# Minibinder interface on an actinomycete DUF3108 domain-containing protein

## The covered surface

The binder covers a mixed surface of the target, where greasy side chains from several strands lie among acidic and basic ones. The target is a DUF3108 domain-containing protein from Actinomycetes, and the binder is a minibinder of 83 residues. Every structure and binding effect described here was computed; none was measured in a laboratory.

Target sequence: MADGTGDPHVLAPGTAPTPFTAAQIRDGARAGKEIRVRVEAAGETPYFRVNRYLECDEAGAVLERFHLALDGSPIGDPELDPVAWLDLQGHASFPVDATTIEPERIETPLGELDCLRYTVREGATENVFWFATDLPGMPVRFVTRIDGEVALTVSMVANVNP

Starting binder sequence: SMEEKVEELAEEALEVYEAGEPDAPRELRKILFDAMASMPSKDYIRLLDKLHLADKEFPGNDEKIFEKLEELFEEILEEHRRR

Co-folded model of the target and the binder:
Amino acid sequence: MADGTGDPHVLAPGTAPTPFTAAQIRDGARAGKEIRVRVEAAGETPYFRVNRYLECDEAGAVLERFHLALDGSPIGDPELDPVAWLDLQGHASFPVDATTIEPERIETPLGELDCLRYTVREGATENVFWFATDLPGMPVRFVTRIDGEVALTVSMVANVNP
Amino acid sequence: SMEEKVEELAEEALEVYEAGEPDAPRELRKILFDAMASMPSKDYIRLLDKLHLADKEFPGNDEKIFEKLEELFEEILEEHRRR
């Protein structure tokens, strides 16, 4: 919900504008949409996380989330996650005092993309999210640093919207 | 709901602690990394920082580390209930 300023990107007082509104996320998704990210945690075997949109309507979506080893074999069982579009927008709603937003064009497995880079600092952690302006939804790259050391890198490798 | 997802994460964290995993802070961190896409990023960021701080403050003391993480889980859940 807007904070009374009329800006649909600002969900509450004291929060930075989100990269996408709920409407933008909804309009950029339909049933059959599939996003695959490569997850690399320091010291761990990399794997793929897949988000698949099973159902989409005006209120939200039902997501299927599952993991694959890099050779494509399944890890664990799929989980179903009903979500509201506004909740998805809210996932990127951060305190303005902790957040820096800058444009940046980056090279990714999906090609060269124009992004908004959100840098969010909390204590010893720094989380950097790159949201591609032409791909509403999940960031195309996400890096967590703890005490200056990279602990997690997440990179989008597929974004298919039928 | 977001409250339900935080509750599920708290339960998963408790299971790691009760199982006596040899490197519980590492396993807890993996749980947070896996939950990142399923919860508000601000909650994920806070939990990750708390785990790191507790691990530094109480190295090798899995009970204290989990206790500190549990305190933040409860705080986050209360915040969601007020919304």

On the target, Phe94, Phe129, Phe142, Ile146 and Leu152 supply much of the nonpolar surface. Around them are the acids Glu44, Asp81, Glu122 and Asp147, and the bases Arg49 and Arg65. In the starting model, the binder met this surface with its first three helices and the loop between helices 2 and 3. Binder Phe33 packed against Ala41, Ala151 and Leu152, while Ile45 reached Phe94, Val120, Glu122, Asn127 and Phe129. Binder Lys5, Arg26 and Lys56 formed salt bridges with Asp81, Glu44 and Asp147, respectively. The starting design was the first reference, and a variant replaced it only when it was predicted to bind better.

## Helix 3 at Ile146

The first variant carried L48A, a replacement in helix 3 of the binder. It was predicted to bind far worse, and the reference stayed as it was. In the reference, Leu48 packed against target Ile146, one nonpolar side chain against another. The model gave no reliable placement for Ala48, so its new contacts cannot be read. The likely reason is size: alanine is still nonpolar, but much too short to replace the bulk of leucine.

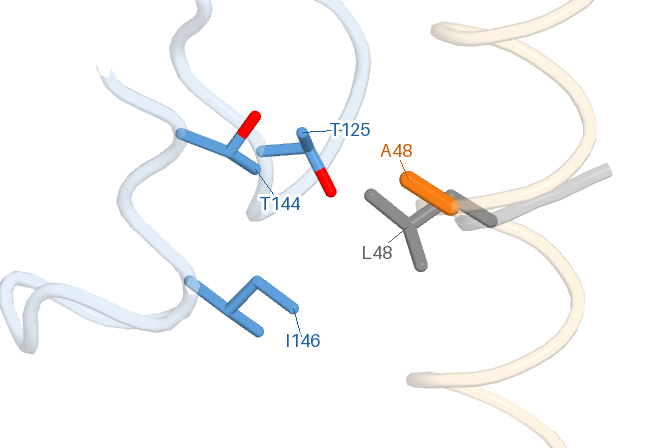
Close-up of L48A, with the old side chain in gray, the new one in orange and target residues Thr125, Thr144 and Ile146 in blue. Only one of the repeated predictions is pictured each time, with dashes for its possible hydrogen bonds; the text counts only contacts that most of the models share.

## Charged and polar contacts from Asp81 to Asp147

The next variant combined K5G in helix 1 with A37R in the loop before helix 3. It scored below the reference, which was kept. Lys5 had packed on target Asp81 and formed a salt bridge with it; Gly5 had no lasting contact with the target. Ala37 had made a hydrogen bond to Arg65 through its backbone. Arg37 kept that bond and packed on Arg65, but it also brought a positive charge close to both Arg49 and Arg65. Elsewhere, the backbone hydrogen bond from binder Asp34 to Arg49 disappeared. A lost charge pair and a new like-charge clash could each have contributed, and the paired test cannot separate them.

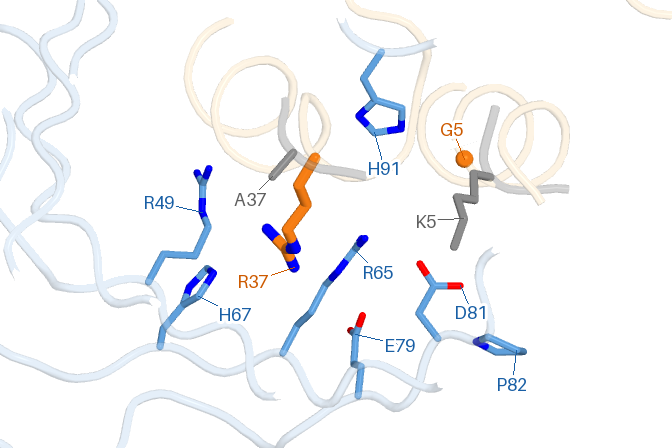
Close-up of K5G + A37R, with target residues Arg49, Arg65, His67, Glu79, Asp81, Pro82 and His91.

R26H + R46V changed one arginine in helix 2 and another in helix 3. The variant was a far poorer predicted binder, so the reference did not change. Arg26 had formed a salt bridge with target Glu44, whereas Arg46 had made only a slight contact with Glu122. Neither His26 nor Val46 could be placed with confidence. The contacts therefore do not explain the size of the drop or show which replacement caused it.

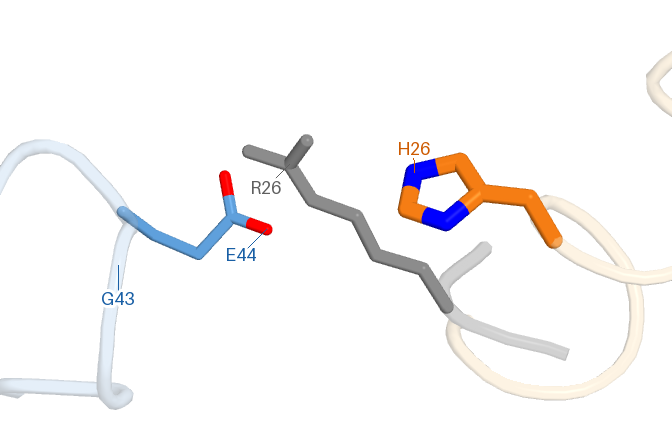
Close-up of R26H, laid onto the earlier design's pose, with target residues Gly43 and Glu44.

In M2L + L48N, one replacement lay near the start of helix 1 and the other returned to the helix 3 position facing Ile146. The pair was predicted to bind worse, and the reference was retained. Met2 had only grazed target Asp87 and His91, and Leu2 held no steady contact. Asn48 also lost the packing that Leu48 had made on Ile146. Asparagine is polar and a poor match for a nonpolar partner, which may account for part of the loss, although M2L was not tested separately.

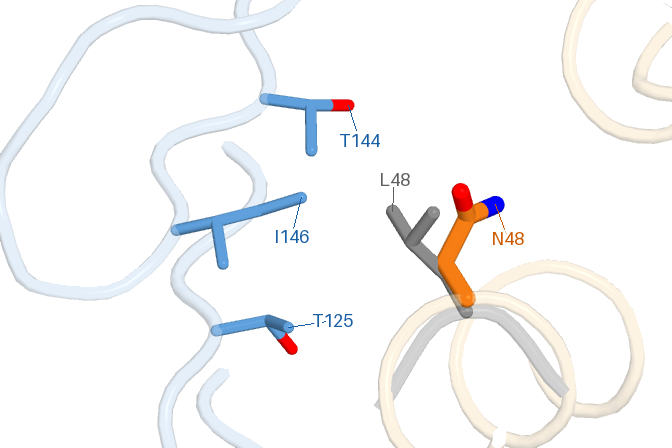
Close-up of L48N, with target residues Thr125, Thr144 and Ile146.

D34G + K56Y altered helix 2 and helix 3 together. The predicted effect was strongly negative, and the reference stood. Asp34 had made a side-chain hydrogen bond to target Tyr47, a backbone hydrogen bond to Arg49 and a packing contact with His67. Lys56 had formed a salt bridge with Asp147. The model was not confident in the position of either new residue. Glycine has no side chain with which to replace the polar contact at Tyr47, a plausible contributor, but the share of each replacement remains unknown.

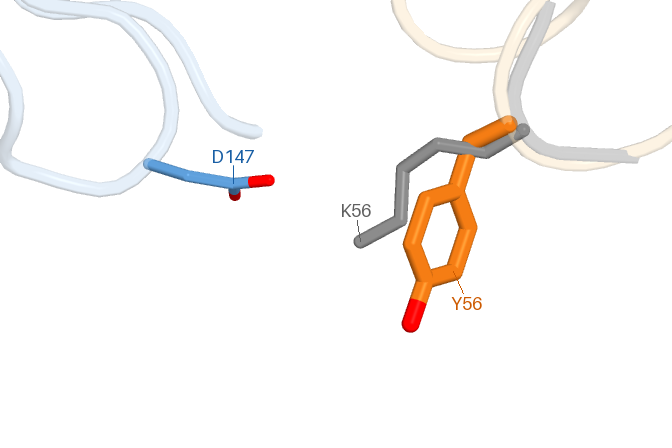
Close-up of K56Y, laid onto the earlier design's pose, with target residue Asp147.

## The loop facing Arg49 and Arg65

A37G put the smallest residue at a loop position where the reference had alanine. This variant was predicted to bind better and became the new reference. Gly37 preserved the backbone hydrogen bond to target Arg65, and the neighboring Met36 gained one of its own to Arg49. Glycine's smaller size may have let the loop settle more favorably, though this is an inference from a single added contact.

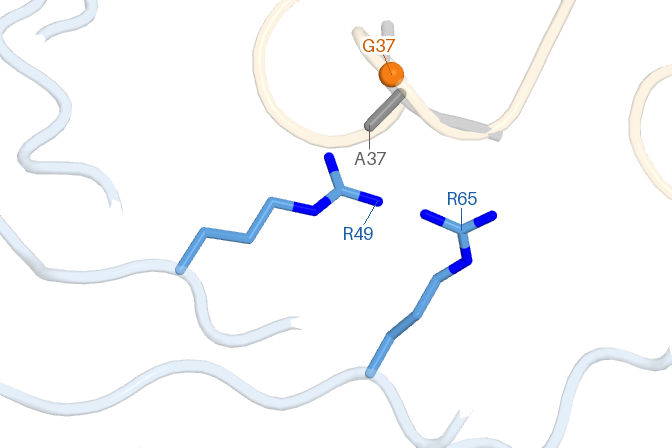
Close-up of A37G, with target residues Arg49 and Arg65.

## Helix 3 at Phe94, helix 2 at Glu44

A10K + K42Y joined a replacement in helix 1 to one near the start of helix 3. The variant scored above the reference and took its place, now carrying A37G, A10K and K42Y. Residue 10 had no steady target contact before or after. Residue 42 changed much more: Lys42 had only brushed Ser93 and Phe94, while Tyr42 packed on Phe94, Pro95, Val120 and Glu122 and formed a hydrogen bond to Glu122. An aromatic side chain suits this largely nonpolar patch, so K42Y offers the more visible explanation. The test did not isolate it from A10K, however.

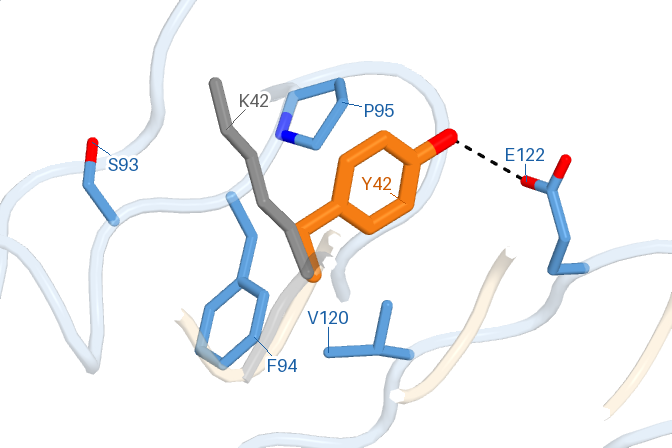
Close-up of K42Y, with target residues Ser93, Phe94, Pro95, Val120 and Glu122.

F33W exchanged one aromatic residue for a larger one in helix 2. Its predicted binding was about level with that of the reference, which was not replaced. Phe33 had packed on target Ala41, Ala151 and Leu152 and made a backbone hydrogen bond to Arg49. Trp33 kept all of these except the contact with Ala151. Both side chains are large and aromatic, which probably explains why so little changed.

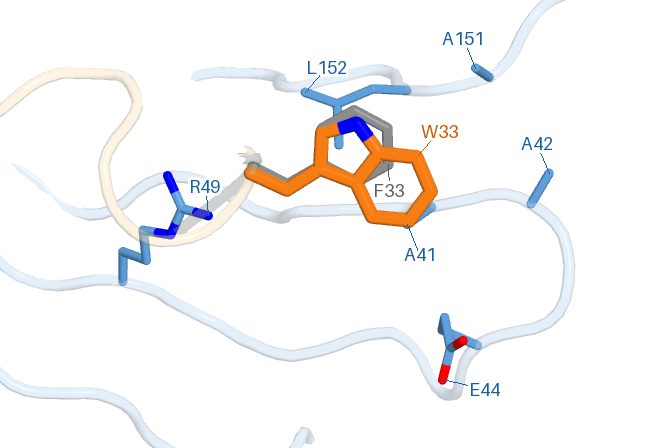
Close-up of F33W, with target residues Ala41, Ala42, Glu44, Arg49, Ala151 and Leu152.

R26E + Y42H revisited two positions, one in helix 2 and one in helix 3. No clear predicted gain or loss resulted, and the reference remained. Replacing Arg26 with glutamate turned a salt bridge with target Glu44 into a meeting of like charges, but binder Lys30 now formed a salt bridge with Glu44. His42 kept the hydrogen bond to Glu122 and the packing on Phe94, Pro95 and Glu122, losing only Val120. Asp49, also in helix 3, no longer lay against Glu122. The new Lys30 pair may have offset the unfavorable charge at residue 26, but opposite effects from the two replacements could also be hidden in the total.

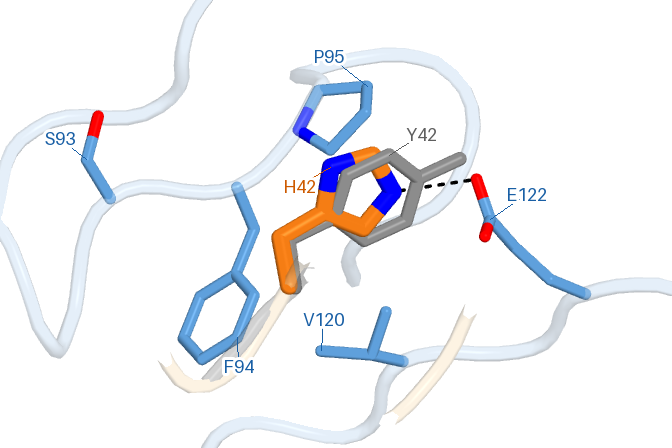
Close-up of Y42H, with target residues Ser93, Phe94, Pro95, Val120 and Glu122.

## The loop methionines

M39I placed a branched nonpolar residue in the loop. It scored about the same as the reference, which stayed in place. Both Met39 and Ile39 touched target His91 only lightly, so a small effect is unsurprising. The model also lost packing by Met2 on Gly90, Ser38 on Arg65 and Pro40 on His91. Why those losses carried no visible penalty is not clear from the contacts.

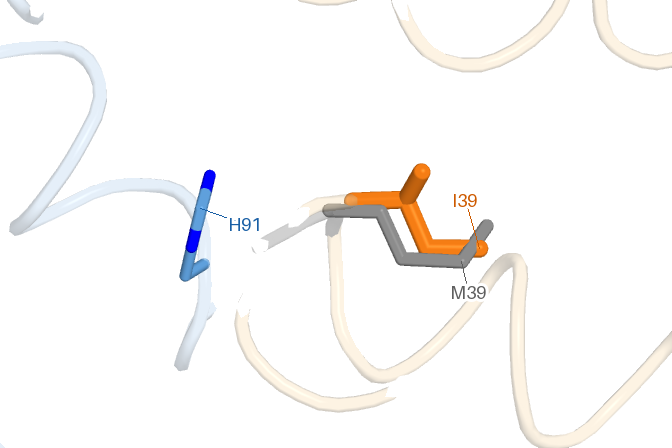
Close-up of M39I, with target residue His91.

M36I made a similar exchange three residues earlier in the loop. The complex was predicted to be neither stabilized nor destabilized to any clear extent, and the reference was kept. Met36 had packed on target Phe129 and Phe142 and made a backbone hydrogen bond to Arg49. Ile36 kept Phe142, exchanged Phe129 for Leu152 and lost the hydrogen bond. Nearby, Asp34 gained a hydrogen bond to His67, while Ser38 gained packing on Arg49 and a backbone hydrogen bond to Asn51. Phe33 lost its backbone hydrogen bond to Arg49, and Met2 lost its packing on Asp87 and Gly90. Isoleucine remained a sizable nonpolar partner, which may have helped keep the balance even.

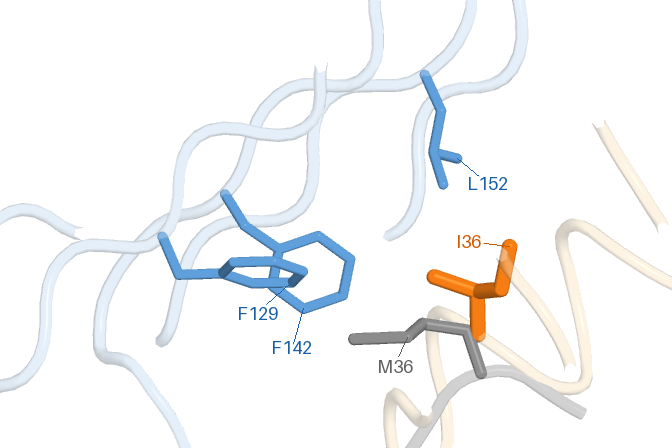
Close-up of M36I, with target residues Phe129, Phe142 and Leu152.

## Helix 3 from Glu122 to Asp147

R46D + D49Q shifted charge between two nearby positions in helix 3. The predicted result was again level with the reference, so nothing was carried forward. Arg46 had barely met target Glu122, whereas Asp46 set a like charge near it. Asp49 had been the acid close to Glu122, and neutral Gln49 removed that repulsion. Gln49 still packed on Glu122, Gly123 and Thr125, added Ala124, and made side-chain hydrogen bonds to the backbones of Ala124 and Thr125. Since one replacement introduced an unfavorable charge and the other removed one, the two may have canceled out.

The wider changes matched those seen with M36I. Asp34 bonded to His67, and Ser38 packed on Arg49 and made a backbone hydrogen bond to Asn51, while the Met2 packing and the Phe33 backbone bond were lost.

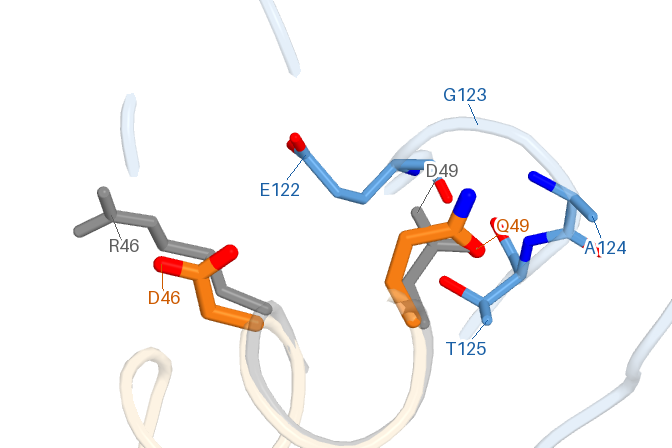
Close-up of R46D + D49Q, with target residues Glu122, Gly123, Ala124 and Thr125.

With H52K, helix 3 gained a lysine close to target Asp147. The variant was predicted to bind about as well as the reference, which did not change. His52 had packed on Ile146 and formed a hydrogen bond to Asp147. Lys52 retained the packing and made a salt bridge with Asp147, but Lys56 lost its own. One positive partner for the acid had in effect been traded for another, a likely reason for the even result.

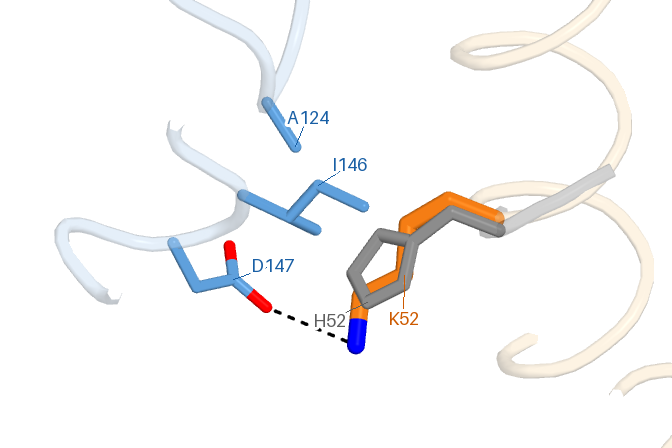
Close-up of H52K, with target residues Ala124, Ile146 and Asp147.

D34E + Y44I paired a longer acid in helix 2 with a nonpolar replacement in helix 3. There was no clear difference in predicted binding, and the reference was retained. Asp34 had made a hydrogen bond to target Tyr47 and a salt bridge with Arg49. Glu34 kept both, then added a hydrogen bond to His67 and packing on it. Ile44, by contrast, had no steady contact, so Tyr44's packing on Phe142 and hydrogen bond to Thr144 were gone.

Other contacts moved in both directions. Lys30 gained a salt bridge with Glu44, Phe33 packed on Thr144, and Gly37 gained a backbone hydrogen bond to Arg65. Met2 lost Gly90, Met36 lost its backbone bond to Arg49, and Pro40 lost His91. Keeping the negative charge at residue 34 may have helped offset the loss at residue 44, but neither effect was isolated.

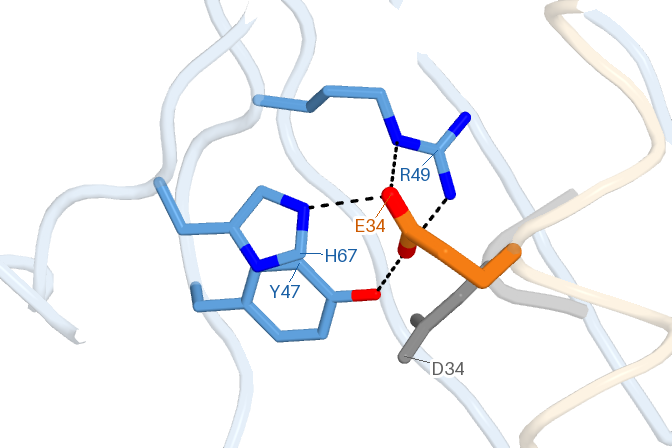
Close-up of D34E, with target residues Tyr47, Arg49 and His67.

Y42F removed only the hydroxyl group from the helix 3 tyrosine. The predicted change was negligible, and Tyr42 stayed in the reference. Phe42 kept the packing on target Phe94, Pro95, Val120 and Glu122 but lost the hydrogen bond to Glu122. Asp49 gained hydrogen bonds to both the backbone and side chain of Thr125. Meanwhile, Tyr44 lost its packing on Phe142, and Ile45 lost Phe94 and Glu122. Because phenylalanine preserved the aromatic packing, the hydroxyl appears to add little here.

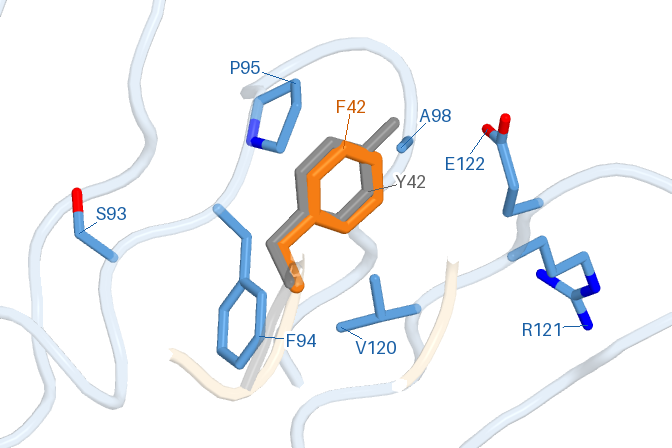
Close-up of Y42F, with target residues Ser93, Phe94, Pro95, Ala98, Val120, Arg121 and Glu122.

H52F tested an aromatic, uncharged side chain beside Ile146 and Asp147. It neither improved nor clearly weakened the predicted complex, leaving the reference in place. Phe52 packed on Ala124, Ile146 and Asp147, but it lost the hydrogen bond that His52 had made to Asp147. The Lys56 salt bridge with Asp147 was also absent. Extra nonpolar packing may have made up for the lost polar contacts.

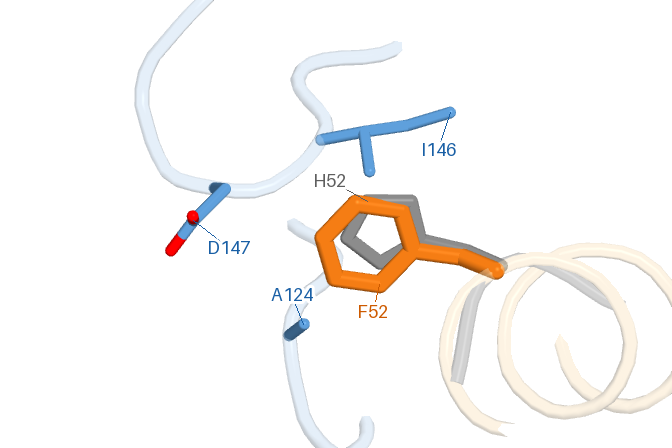
Close-up of H52F, with target residues Ala124, Ile146 and Asp147.

## Ser38 and Leu48

S38L introduced a larger, nonpolar side chain into the loop. It was neither a better nor a clearly poorer predicted binder, and the reference stayed. Ser38 and Leu38 both packed on target Arg65, while Pro40 lost its contact with His91. Leucine's added bulk brought no new target contact, which may be why it offered no advantage.

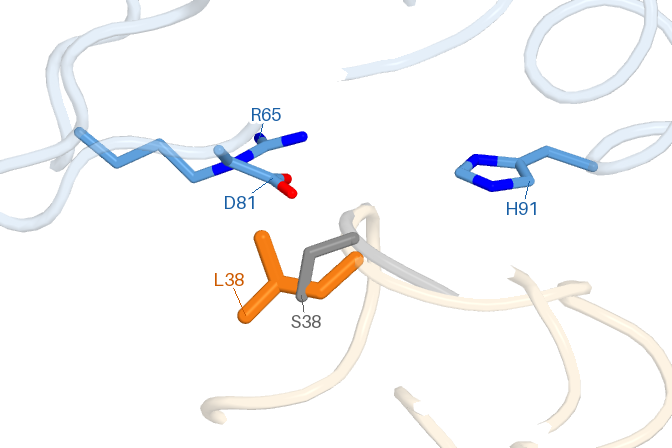
Close-up of S38L, with target residues Arg65, Asp81 and His91.

L48M kept a long nonpolar side chain at the helix 3 position facing Ile146. The variant scored about level with the reference and was not carried forward. Leu48 had packed on Ile146, whereas Met48 touched Ile146 and Thr125 only lightly. Asp49 gained hydrogen bonds to the backbone and side chain of Thr125. Tyr42 lost its packing on Glu122, Tyr44 lost Phe142, and Ile45 lost Phe94. Methionine's similar size and nonpolar character may explain why it was tolerated when alanine was not.

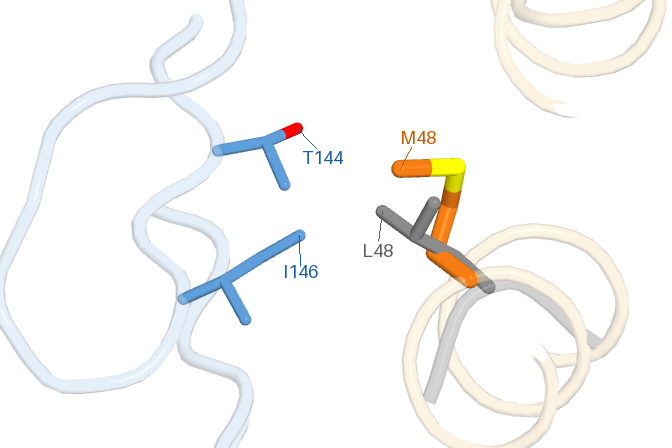
Close-up of L48M, with target residues Thr144 and Ile146.

## The best predicted design

The best design overall was the reference carrying A37G, A10K and K42Y. It was predicted to bind far better than the starting design, and the model was confident in its interface.

Final binder sequence: SMEEKVEELKEEALEVYEAGEPDAPRELRKILFDAMGSMPSYDYIRLLDKLHLADKEFPGNDEKIFEKLEELFEEILEEHRRR

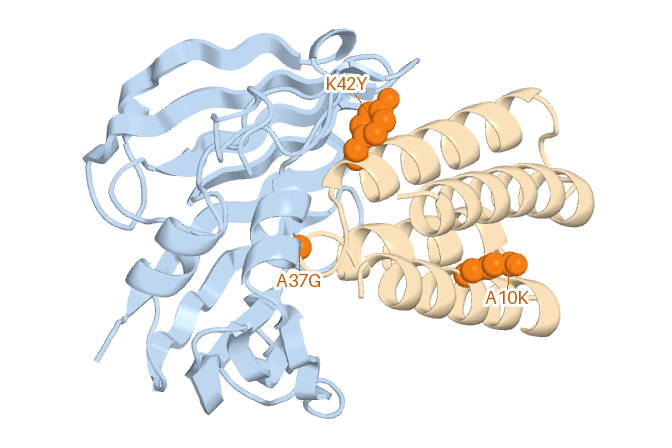
The whole final complex, with the target in pale blue, the binder in pale orange and the side chains that differ from the start as orange spheres.

## What this target wants from a binder

The predictions favor a nonpolar core flanked by well-matched charges. At binder residue 48, facing target Ile146, they favor a sizable nonpolar side chain. Leucine and methionine scored alike, and alanine was far worse. Asparagine also scored worse, though it was tested together with M2L.

At residue 42, an aromatic ring suits the patch formed by Phe94, Pro95 and Val120. Tyrosine and phenylalanine were predicted to be equivalent, so the hydrogen bond to Glu122 seems optional. Histidine was also tolerated in combination with R26E. Residue 33 accepts either phenylalanine or tryptophan against Ala41 and Leu152.

Residue 34, near Tyr47 and Arg49, appears to suit an acid. Glutamate held its contacts in a variant that scored level, while glycine appeared in one that fell sharply; both came with a second replacement. In the loop, glycine at residue 37 is favored over alanine. Arginine there is best avoided beside Arg49 and Arg65, although its poor result was shared with K5G.

Near Glu44, Asp81 and Asp147, positive side chains are a sensible match, but no single salt bridge was shown to be essential. Residue 52 tolerated histidine, lysine and phenylalanine, even when Lys56 lost its bond to Asp147. The clearest things to avoid are a short side chain against Ile146 and, with less certainty, a polar one there or added positive charge beside the two arginines.